Designing a minibinder against an Apilactobacillus cold-shock domain

The surface covered by the binder is one face of a small β-sheet, where exposed phenylalanines lie among polar side chains, with histidine and lysine in the bordering loops. It belongs to the target, a cold-shock domain (CSD) protein from Apilactobacillus, of which the sequence shown may be just one domain. The binder is a helical protein of 89 residues.

Target sequence: MINGKIDNFNAEHDFGFLKDDDKNKVFFHASAVINKRSKDIAIGQKATYQVAEGKKGLQAVKITILE

Starting binder: SEEEEEEEEEEEEEEDLDSEIFMDAGMLIMNFLNGKISPEETLRRLRELAKRASRRLRRIIRRMIRAVEEGDIEEIKRGLRELRAWFLS

Modelled complex:
């Protein structure tokens, strides 16, 4: 389980990037967020998540927004 | 196949580089749309990424460069959609 926050997010296209405490960045799609809908996702929100391999690289899964 | 293994390794390396380029390009454009980066700085960094990108990703980045130069917000948004589609394809 990784701790990080929403580094950037585009609600029109439902994707963004998370950044952990070591400044490692990872792509996420809004559908991987368990407890919030896309319109309720905002830059700066703290989150916990796991990382999985996608076709072109790693992406975040099982994302829980803490705020 | 040793030739198949060599080709697969080459493609994997290019995709690894492209993954970093994708992340940088996406974050640049999102920061630009949020007013956090000037158009000039955005263009400078996008041009650097285009030099390193593979052919398909480079095409997307070049379209976004033109869109930023022209101030065409709708075309910039289309570029984000194309980046997402590329990453998920």

At the start, the binder's helix 1 lies across target Phe15, Phe17, Phe27, Lys25 and Asn8. Its helix 4 shares the phenylalanine patch and reaches target His13 in one loop and Lys56 in another. Every structure and every effect on binding here is a computed estimate, plausible but never measured. Mutations are always in the binder, and each mutant is made from the running best and compared with it.

Mutant 1. Met27Glu/Arg84Lys/Leu88Met is predicted to stabilize the complex. In helix 1, Glu27 gives up methionine's contact with target Phe17 but forms a salt bridge to target Lys25, as binder Asp24 now does too. In helix 4, Lys84 keeps the hydrogen bond to the target's His13 backbone, while Met88 touches target His29 as well as Phe27. These gains presumably outweigh placing Glu27 near the negative target Asp7 and losing the salt bridge from binder Lys77 to target Glu12. All three mutations are carried forward.

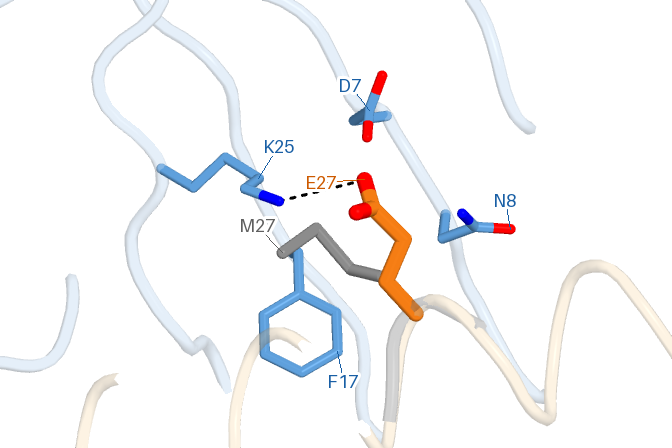
Met27Glu beside target Asp7, Asn8, Phe17 and Lys25, with the old side chain gray, the new one orange and target residues blue. In every panel, a dashed line is a polar contact in that particular model; only those that persist from model to model count as bonds in the text.

Mutant 2. Phe22Ala/Gly26Asp/Met30Ile/Asn31Asp is far inferior by the score, and the prediction cannot place it reliably on the target. All four positions are in helix 1. Alanine removes a ring that rested on target Phe17 and Phe27, Asp26 brings a charge beside target Phe17, and branched Ile30 replaces a flexible methionine spanning target Asn8 to Phe17. Asp31 alters a hydrogen-bond partner of target Asn8. Any of these could be costly.

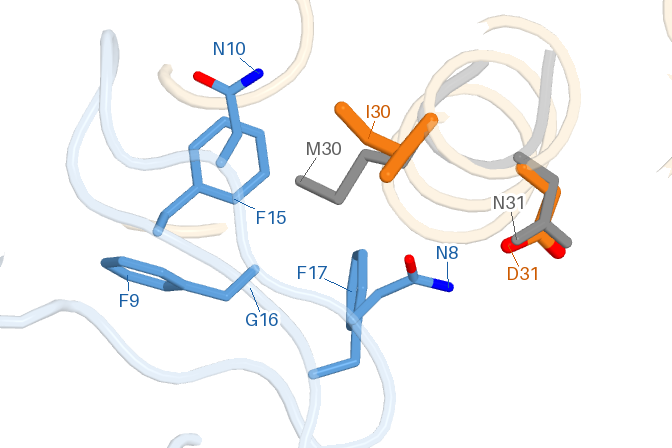
Met30Ile and Asn31Asp, overlaid on the earlier design's pose, with target Asn8, Asn10, Phe15 and Phe17.

Mutant 3. For Phe22Tyr/Asp24Asn/Lys77Met/Ser89Thr, the predicted effect is strongly negative, and no dependable binding mode emerges. Asn24 lacks the charge that paired with target Lys25, and Tyr22 adds a hydroxyl where a plain ring met the target's phenylalanines. Lys77 bonded to target His13 and Ser89 to target Lys56, but what their replacements do is unknown.

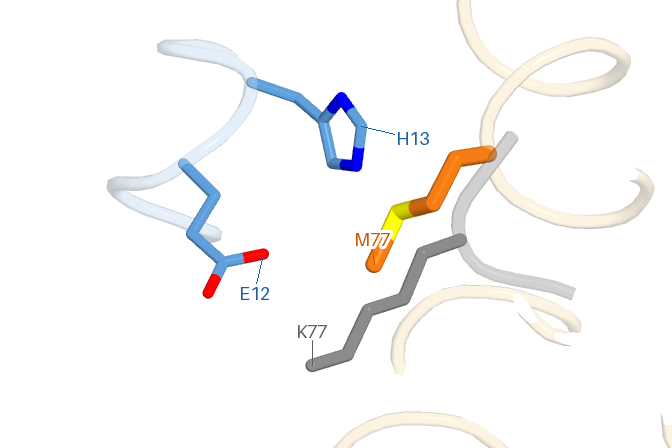
Lys77Met with target Glu12 and His13.

Mutant 4. Asp24Gln/Glu27Met/Arg81His/Lys84Asn is expected to hurt badly, leaving the binder's placement uncertain. Both acids that paired with target Lys25 are gone, and two long helix 4 side chains beside target His13 are shortened. The starting design docks with Met27, so that reversion alone is an unlikely explanation.

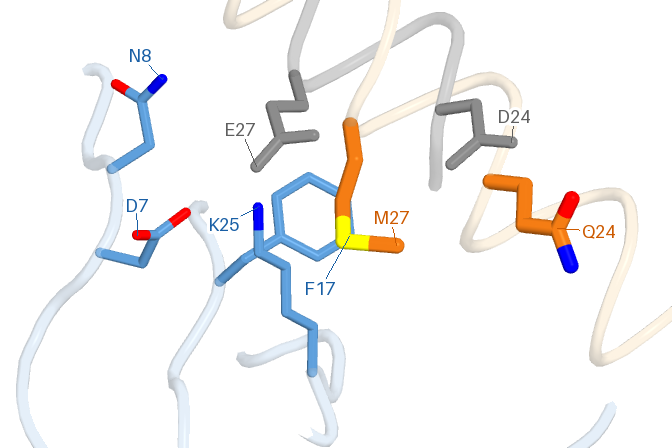
Glu27Met and Asp24Gln with target Asp7, Asn8, Phe17 and Lys25.

Mutant 5. Ser19Asp/Phe22Leu/Arg81Lys/Phe87Arg is predicted to destabilize the complex severely, and its geometry cannot be trusted. Phe22 and Phe87 both leaned on target Phe27. Leucine offers less flat surface, while arginine brings a positive charge toward target Lys56. Ser19's hydrogen bond to the target's Lys56 backbone and Arg81's contact with target His13 are also at risk.

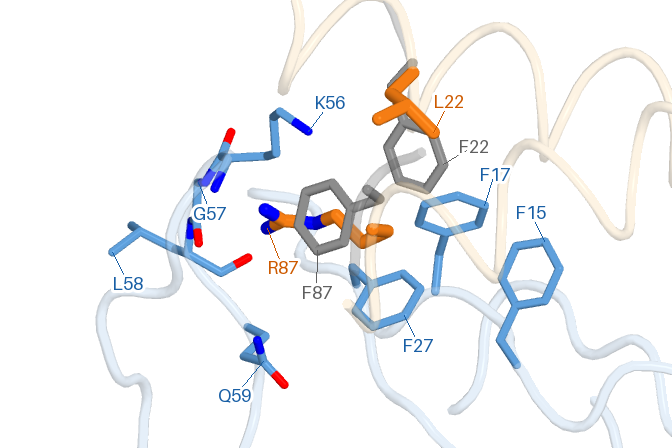
Phe87Arg and Phe22Leu, overlaid on the earlier design's pose, with target Phe17, Phe27, Lys56 and Gly57.

Mutant 6. Met30Tyr/Arg56Gln/Leu80Tyr/Phe87Ile is much inferior by the score and finds no convincing fit. Met30 and Leu80 both touched target Asn10 and Phe15, so two tyrosines may crowd one spot. Ile87 removes a ring from target Phe27. Any relief from taking the binder's Arg56 charge away from target Lys56 is hidden.

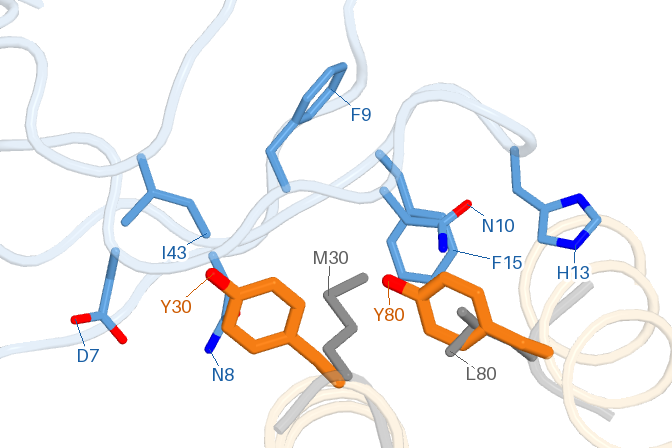
Met30Tyr and Leu80Tyr, overlaid on the earlier design's pose, with target Asn8, Asn10, His13 and Phe15.

Mutant 7. The predicted effect of Met23Ile/Glu27Gln/Trp86Tyr is sharply negative, with no reliable docking. Gln27 cannot form a salt bridge to target Lys25, Ile23 changes the shape lying against target Phe17 and Lys25, and Tyr86 offers target Lys56 a smaller ring. Each change looks conservative, and their costs cannot be separated.

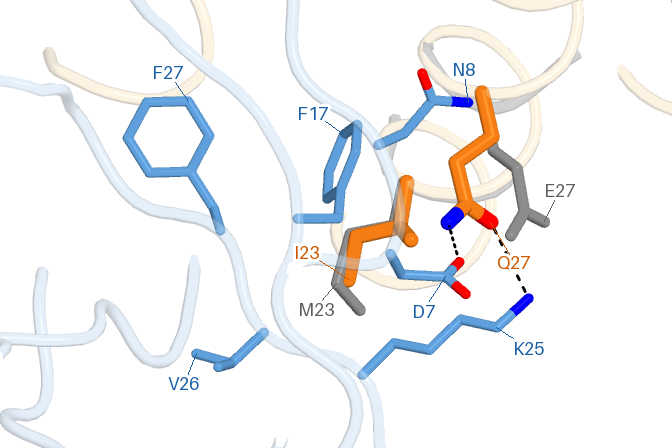
Glu27Gln and Met23Ile with target Asp7, Phe17, Lys25 and Phe27.

Mutant 8. Glu15Val/Met30Phe is expected to hurt. Binder Glu15 only grazed target Lys56, and valine makes no lasting contact. Phe30 meets target Asn8, Phe15 and Phe17 but misses Phe9 and Asn10, which methionine reached. Binder Lys77 also loses its backbone hydrogen bond to target His13, and Leu80 leaves target Asn10, suggesting that the rigid ring fits imperfectly in this setting.

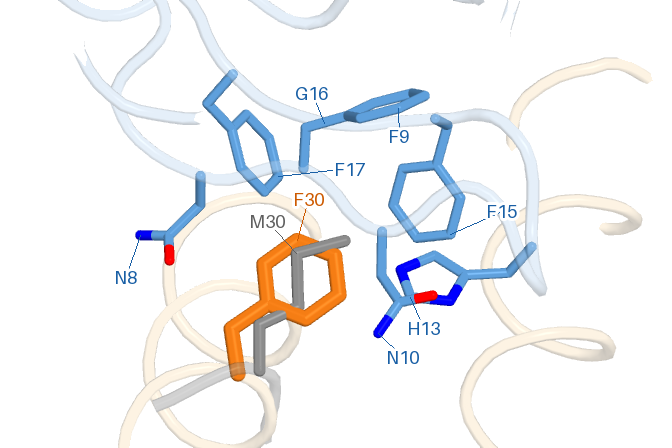
Met30Phe with target Asn8, Phe9, Asn10, Phe15 and Phe17.

Mutant 9. By the score, Leu17Val/Asn34Ala/Phe87Tyr is inferior. Tyr87 keeps its predecessor's contacts with target Phe27, Lys56 and Gly57 and adds a hydrogen bond to the target's Leu58 backbone. Binder Lys77 regains its salt bridge to target Glu12. Binder position 17 makes no regular contact, and Asn34 only brushed the target, so the contacts do not explain the decline.

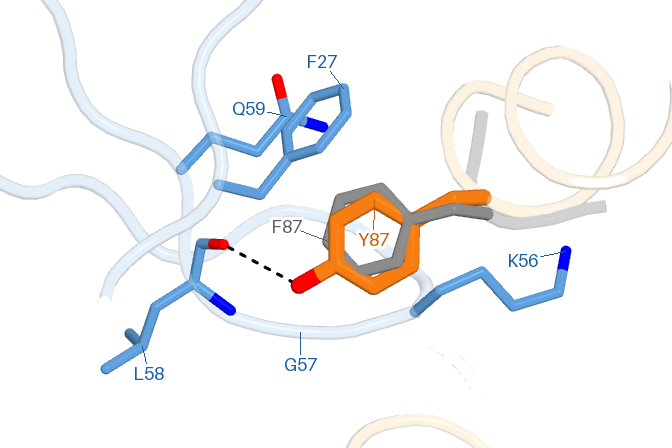
Phe87Tyr with target Phe27, Lys56, Gly57 and Leu58.

Mutant 10. Lys84Tyr/Phe87Tyr is predicted to destabilize the complex greatly. Tyr87 again bonds to target Leu58. Tyr84 lies against target Phe15 and Phe27 but loses lysine's hydrogen bond to the target's His13 backbone. Binder Lys77 gains contacts, while Asp24 parts from target Lys25 and Met88 shifts from target His29 to Gln59. Extra aromatic packing at position 84 seems a poor substitute for the hydrogen bond.

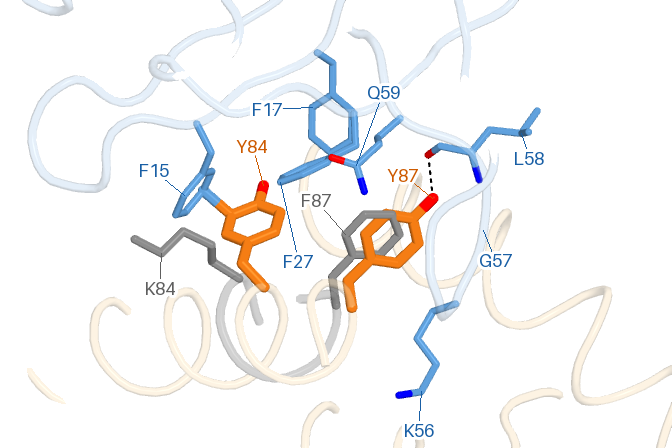
Phe87Tyr and Lys84Tyr with target Phe15, Phe27, Lys56 and Leu58.

Mutant 11. Glu27Tyr/Leu80Pro has a negative predicted effect. Tyr27 turns an unfavorable approach to target Asp7 into a hydrogen bond but sacrifices the salt bridge to target Lys25. Pro80 keeps only target Phe15, losing Asn10 and His13. Proline may also distort helix 4, which would fit the loss of binder Lys77's backbone bond to target His13.

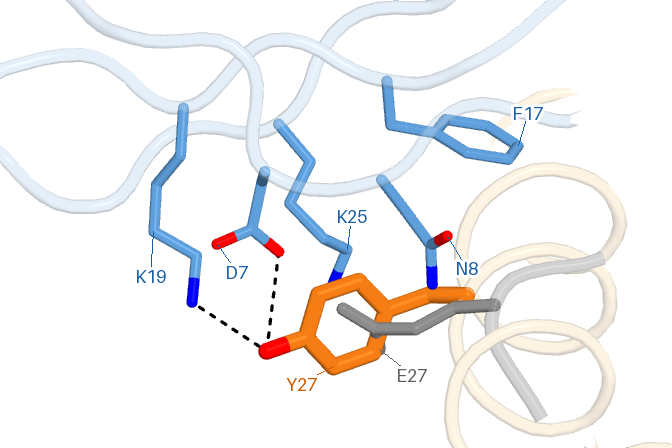
Glu27Tyr with target Asp7, Asn8, Phe17 and Lys25.

Mutant 12. Gly26Ala/Met30Phe/Phe87Tyr is expected to help. Where glycine hardly reached target Phe17, the methyl of Ala26 touches both Phe15 and Phe17, and alanine also suits a helix. Phe30 now reaches target Phe9 and Asn10, and Tyr87 bonds to the target's Leu58 backbone. Binder Lys77 pairs with target Glu12, although Asp24 loses its salt bridge. Phe30 and Tyr87 each appeared in inferior mutants, so Ala26 may help them fit, but it is not tested alone. This becomes the running best.

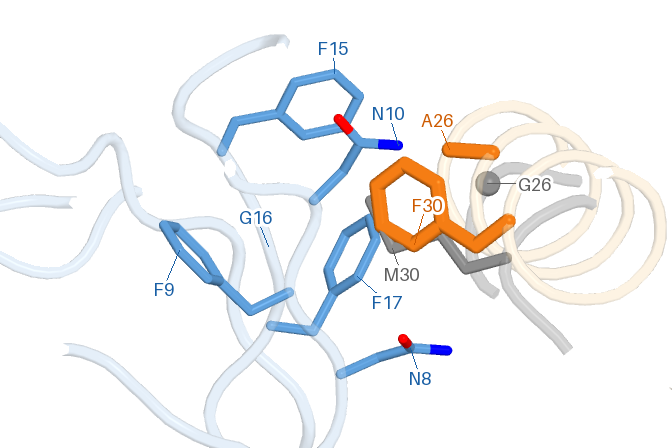
Met30Phe and Gly26Ala with target Asn8, Phe9, Asn10, Phe15 and Phe17.

Mutant 13. Arg81Glu/Glu82Arg is superior by the score. Arg81 simply lay against target His13, whereas Glu81 also hydrogen-bonds to it, as a carboxylate can with an imidazole NH. Position 82 stays clear of the target, so the new bond is the likelier cause, though the swap could also affect helix 4 itself. Both mutations are kept.

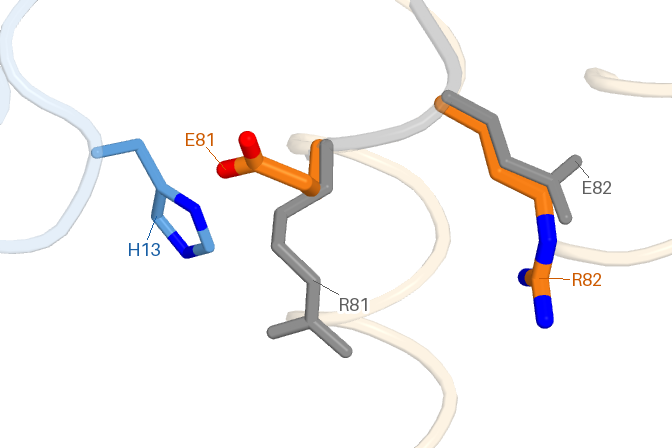
Arg81Glu and Glu82Arg with target His13.

Mutant 14. Ala26Tyr/Glu27Ile is expected to hurt severely, and the model settles on no credible arrangement. Ala26 sat directly against target Phe15 and Phe17, probably leaving no room for a tyrosine. Ile27 also removes the charge that paired with target Lys25.

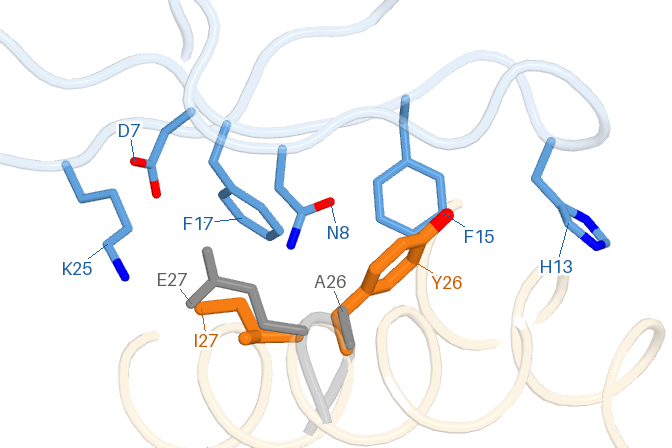
Glu27Ile and Ala26Tyr, overlaid on the earlier design's pose, with target Asp7, Phe15, Phe17 and Lys25.

Mutant 15. For Asn34Ala/Arg56Glu/Ile61Val/Ser89Gln, the predicted effect is positive. In helix 3, binder Glu56 forms a salt bridge to target Lys56, which arginine's charge would oppose. Binder Glu27 gains a hydrogen bond to target Asn8. These gains plausibly offset the loss of two hydrogen bonds to target Lys56, one from the replaced Ser89 and one from the binder's Trp86 backbone. Gln89 only skims that loop, and Ala34 and Val61 make no persistent target contact. All four pass into the running best.

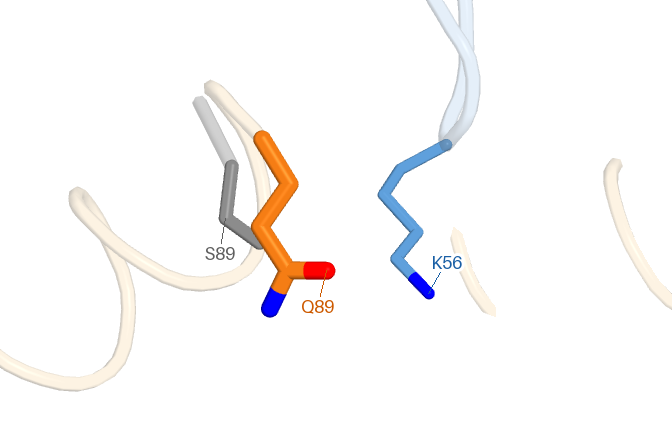
Ser89Gln with target Lys56.

Mutant 16. Glu15Val/Phe22Glu/Glu81Lys is predicted to destabilize the complex drastically, with no trustworthy placement. Glu22 would put a charge against target Phe17 and Phe27, and Lys81 removes the carboxylate that bonded to target His13. Binder Glu15 was peripheral, making the other two mutations the stronger suspects.

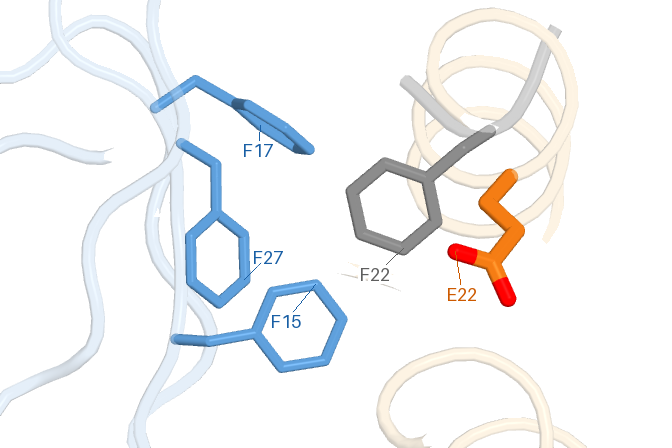
Phe22Glu, overlaid on the earlier design's pose, with target Phe15, Phe17 and Phe27.

Mutant 17. Met23Ile/Lys84Glu is far inferior by the score. Ile23 keeps methionine's contacts with target Phe17 and Lys25. Glu84 bonds to target His29 but loses the target's His13 backbone, whose carbonyl would need a donor such as lysine. Binder Lys77 also packs less against that loop, and Glu27 loses its bond to target Asn8. Position 84 is the likelier cause, although Ile23 has appeared only in much inferior mutants.

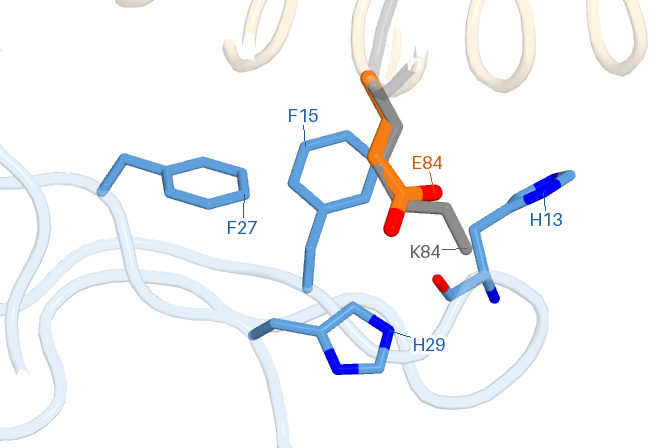
Lys84Glu with target His13, Phe15, Phe27 and His29.

Mutant 18. Phe30Met/Asn31Asp is expected to hurt. Met30 keeps target Asn8 and Asn10 but trades Phe15 for Phe17. Asp31, like asparagine, is only in light contact with target Asn8, and binder Glu27 loses its hydrogen bond there. Losing the ring against target Phe15 may matter, as may adding an acid near binder Glu27.

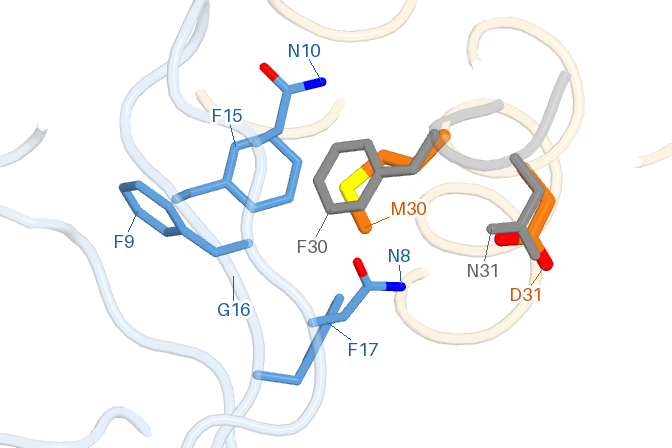
Phe30Met and Asn31Asp with target Asn8, Asn10, Phe15 and Phe17.

The best design overall is mutant 15, which also carries the mutations of mutants 1, 12 and 13. It is far superior to the start by the score, and its interface is predicted with confidence.

Final binder: SEEEEEEEEEEEEEEDLDSEIFMDAAELIFNFLAGKISPEETLRRLRELAKRASRELRRIVRRMIRAVEEGDIEEIKRGLERLKAWYMQ

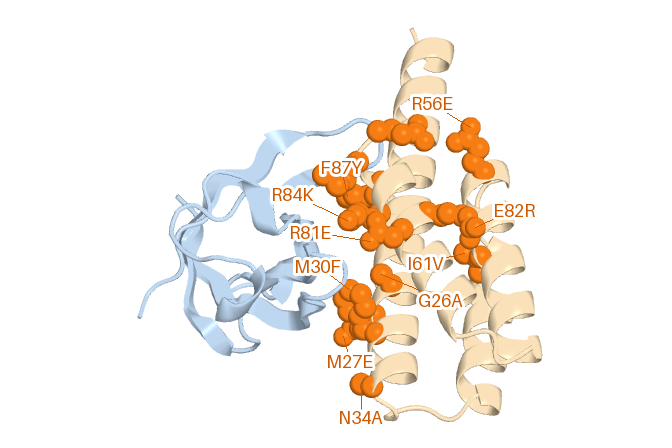
The whole final complex, with the target pale blue, the binder pale orange and side chains that differ from the start as orange spheres.

What does this target want from a binder? The predictions favor a close-fitting nonpolar cover over target Phe15, Phe17 and Phe27. The binder supplies it with Phe22, Met23, a small residue at 26, Met88 and, in the company of Ala26, Phe30 and Tyr87. The tyrosine also reaches the target's Leu58 backbone.

Around that center, the predictions favor matched polar partners. Binder Glu27 pairs with target Lys25 and Asn8, while binder Glu56 and Trp86 flank target Lys56. In helix 4, Lys77 meets target Glu12, Leu80 and Glu81 meet target His13, and a long, positive hydrogen-bond donor at 84 reaches the His13 backbone.

The predictions argue against replacing binder Phe22, putting bulk or charge at 26, removing the acid at 27, placing proline at 80, or using asparagine, tyrosine or glutamate at 84. Since every mutant combines several mutations, these preferences are inferences, and whether any of the designs really binds is unknown.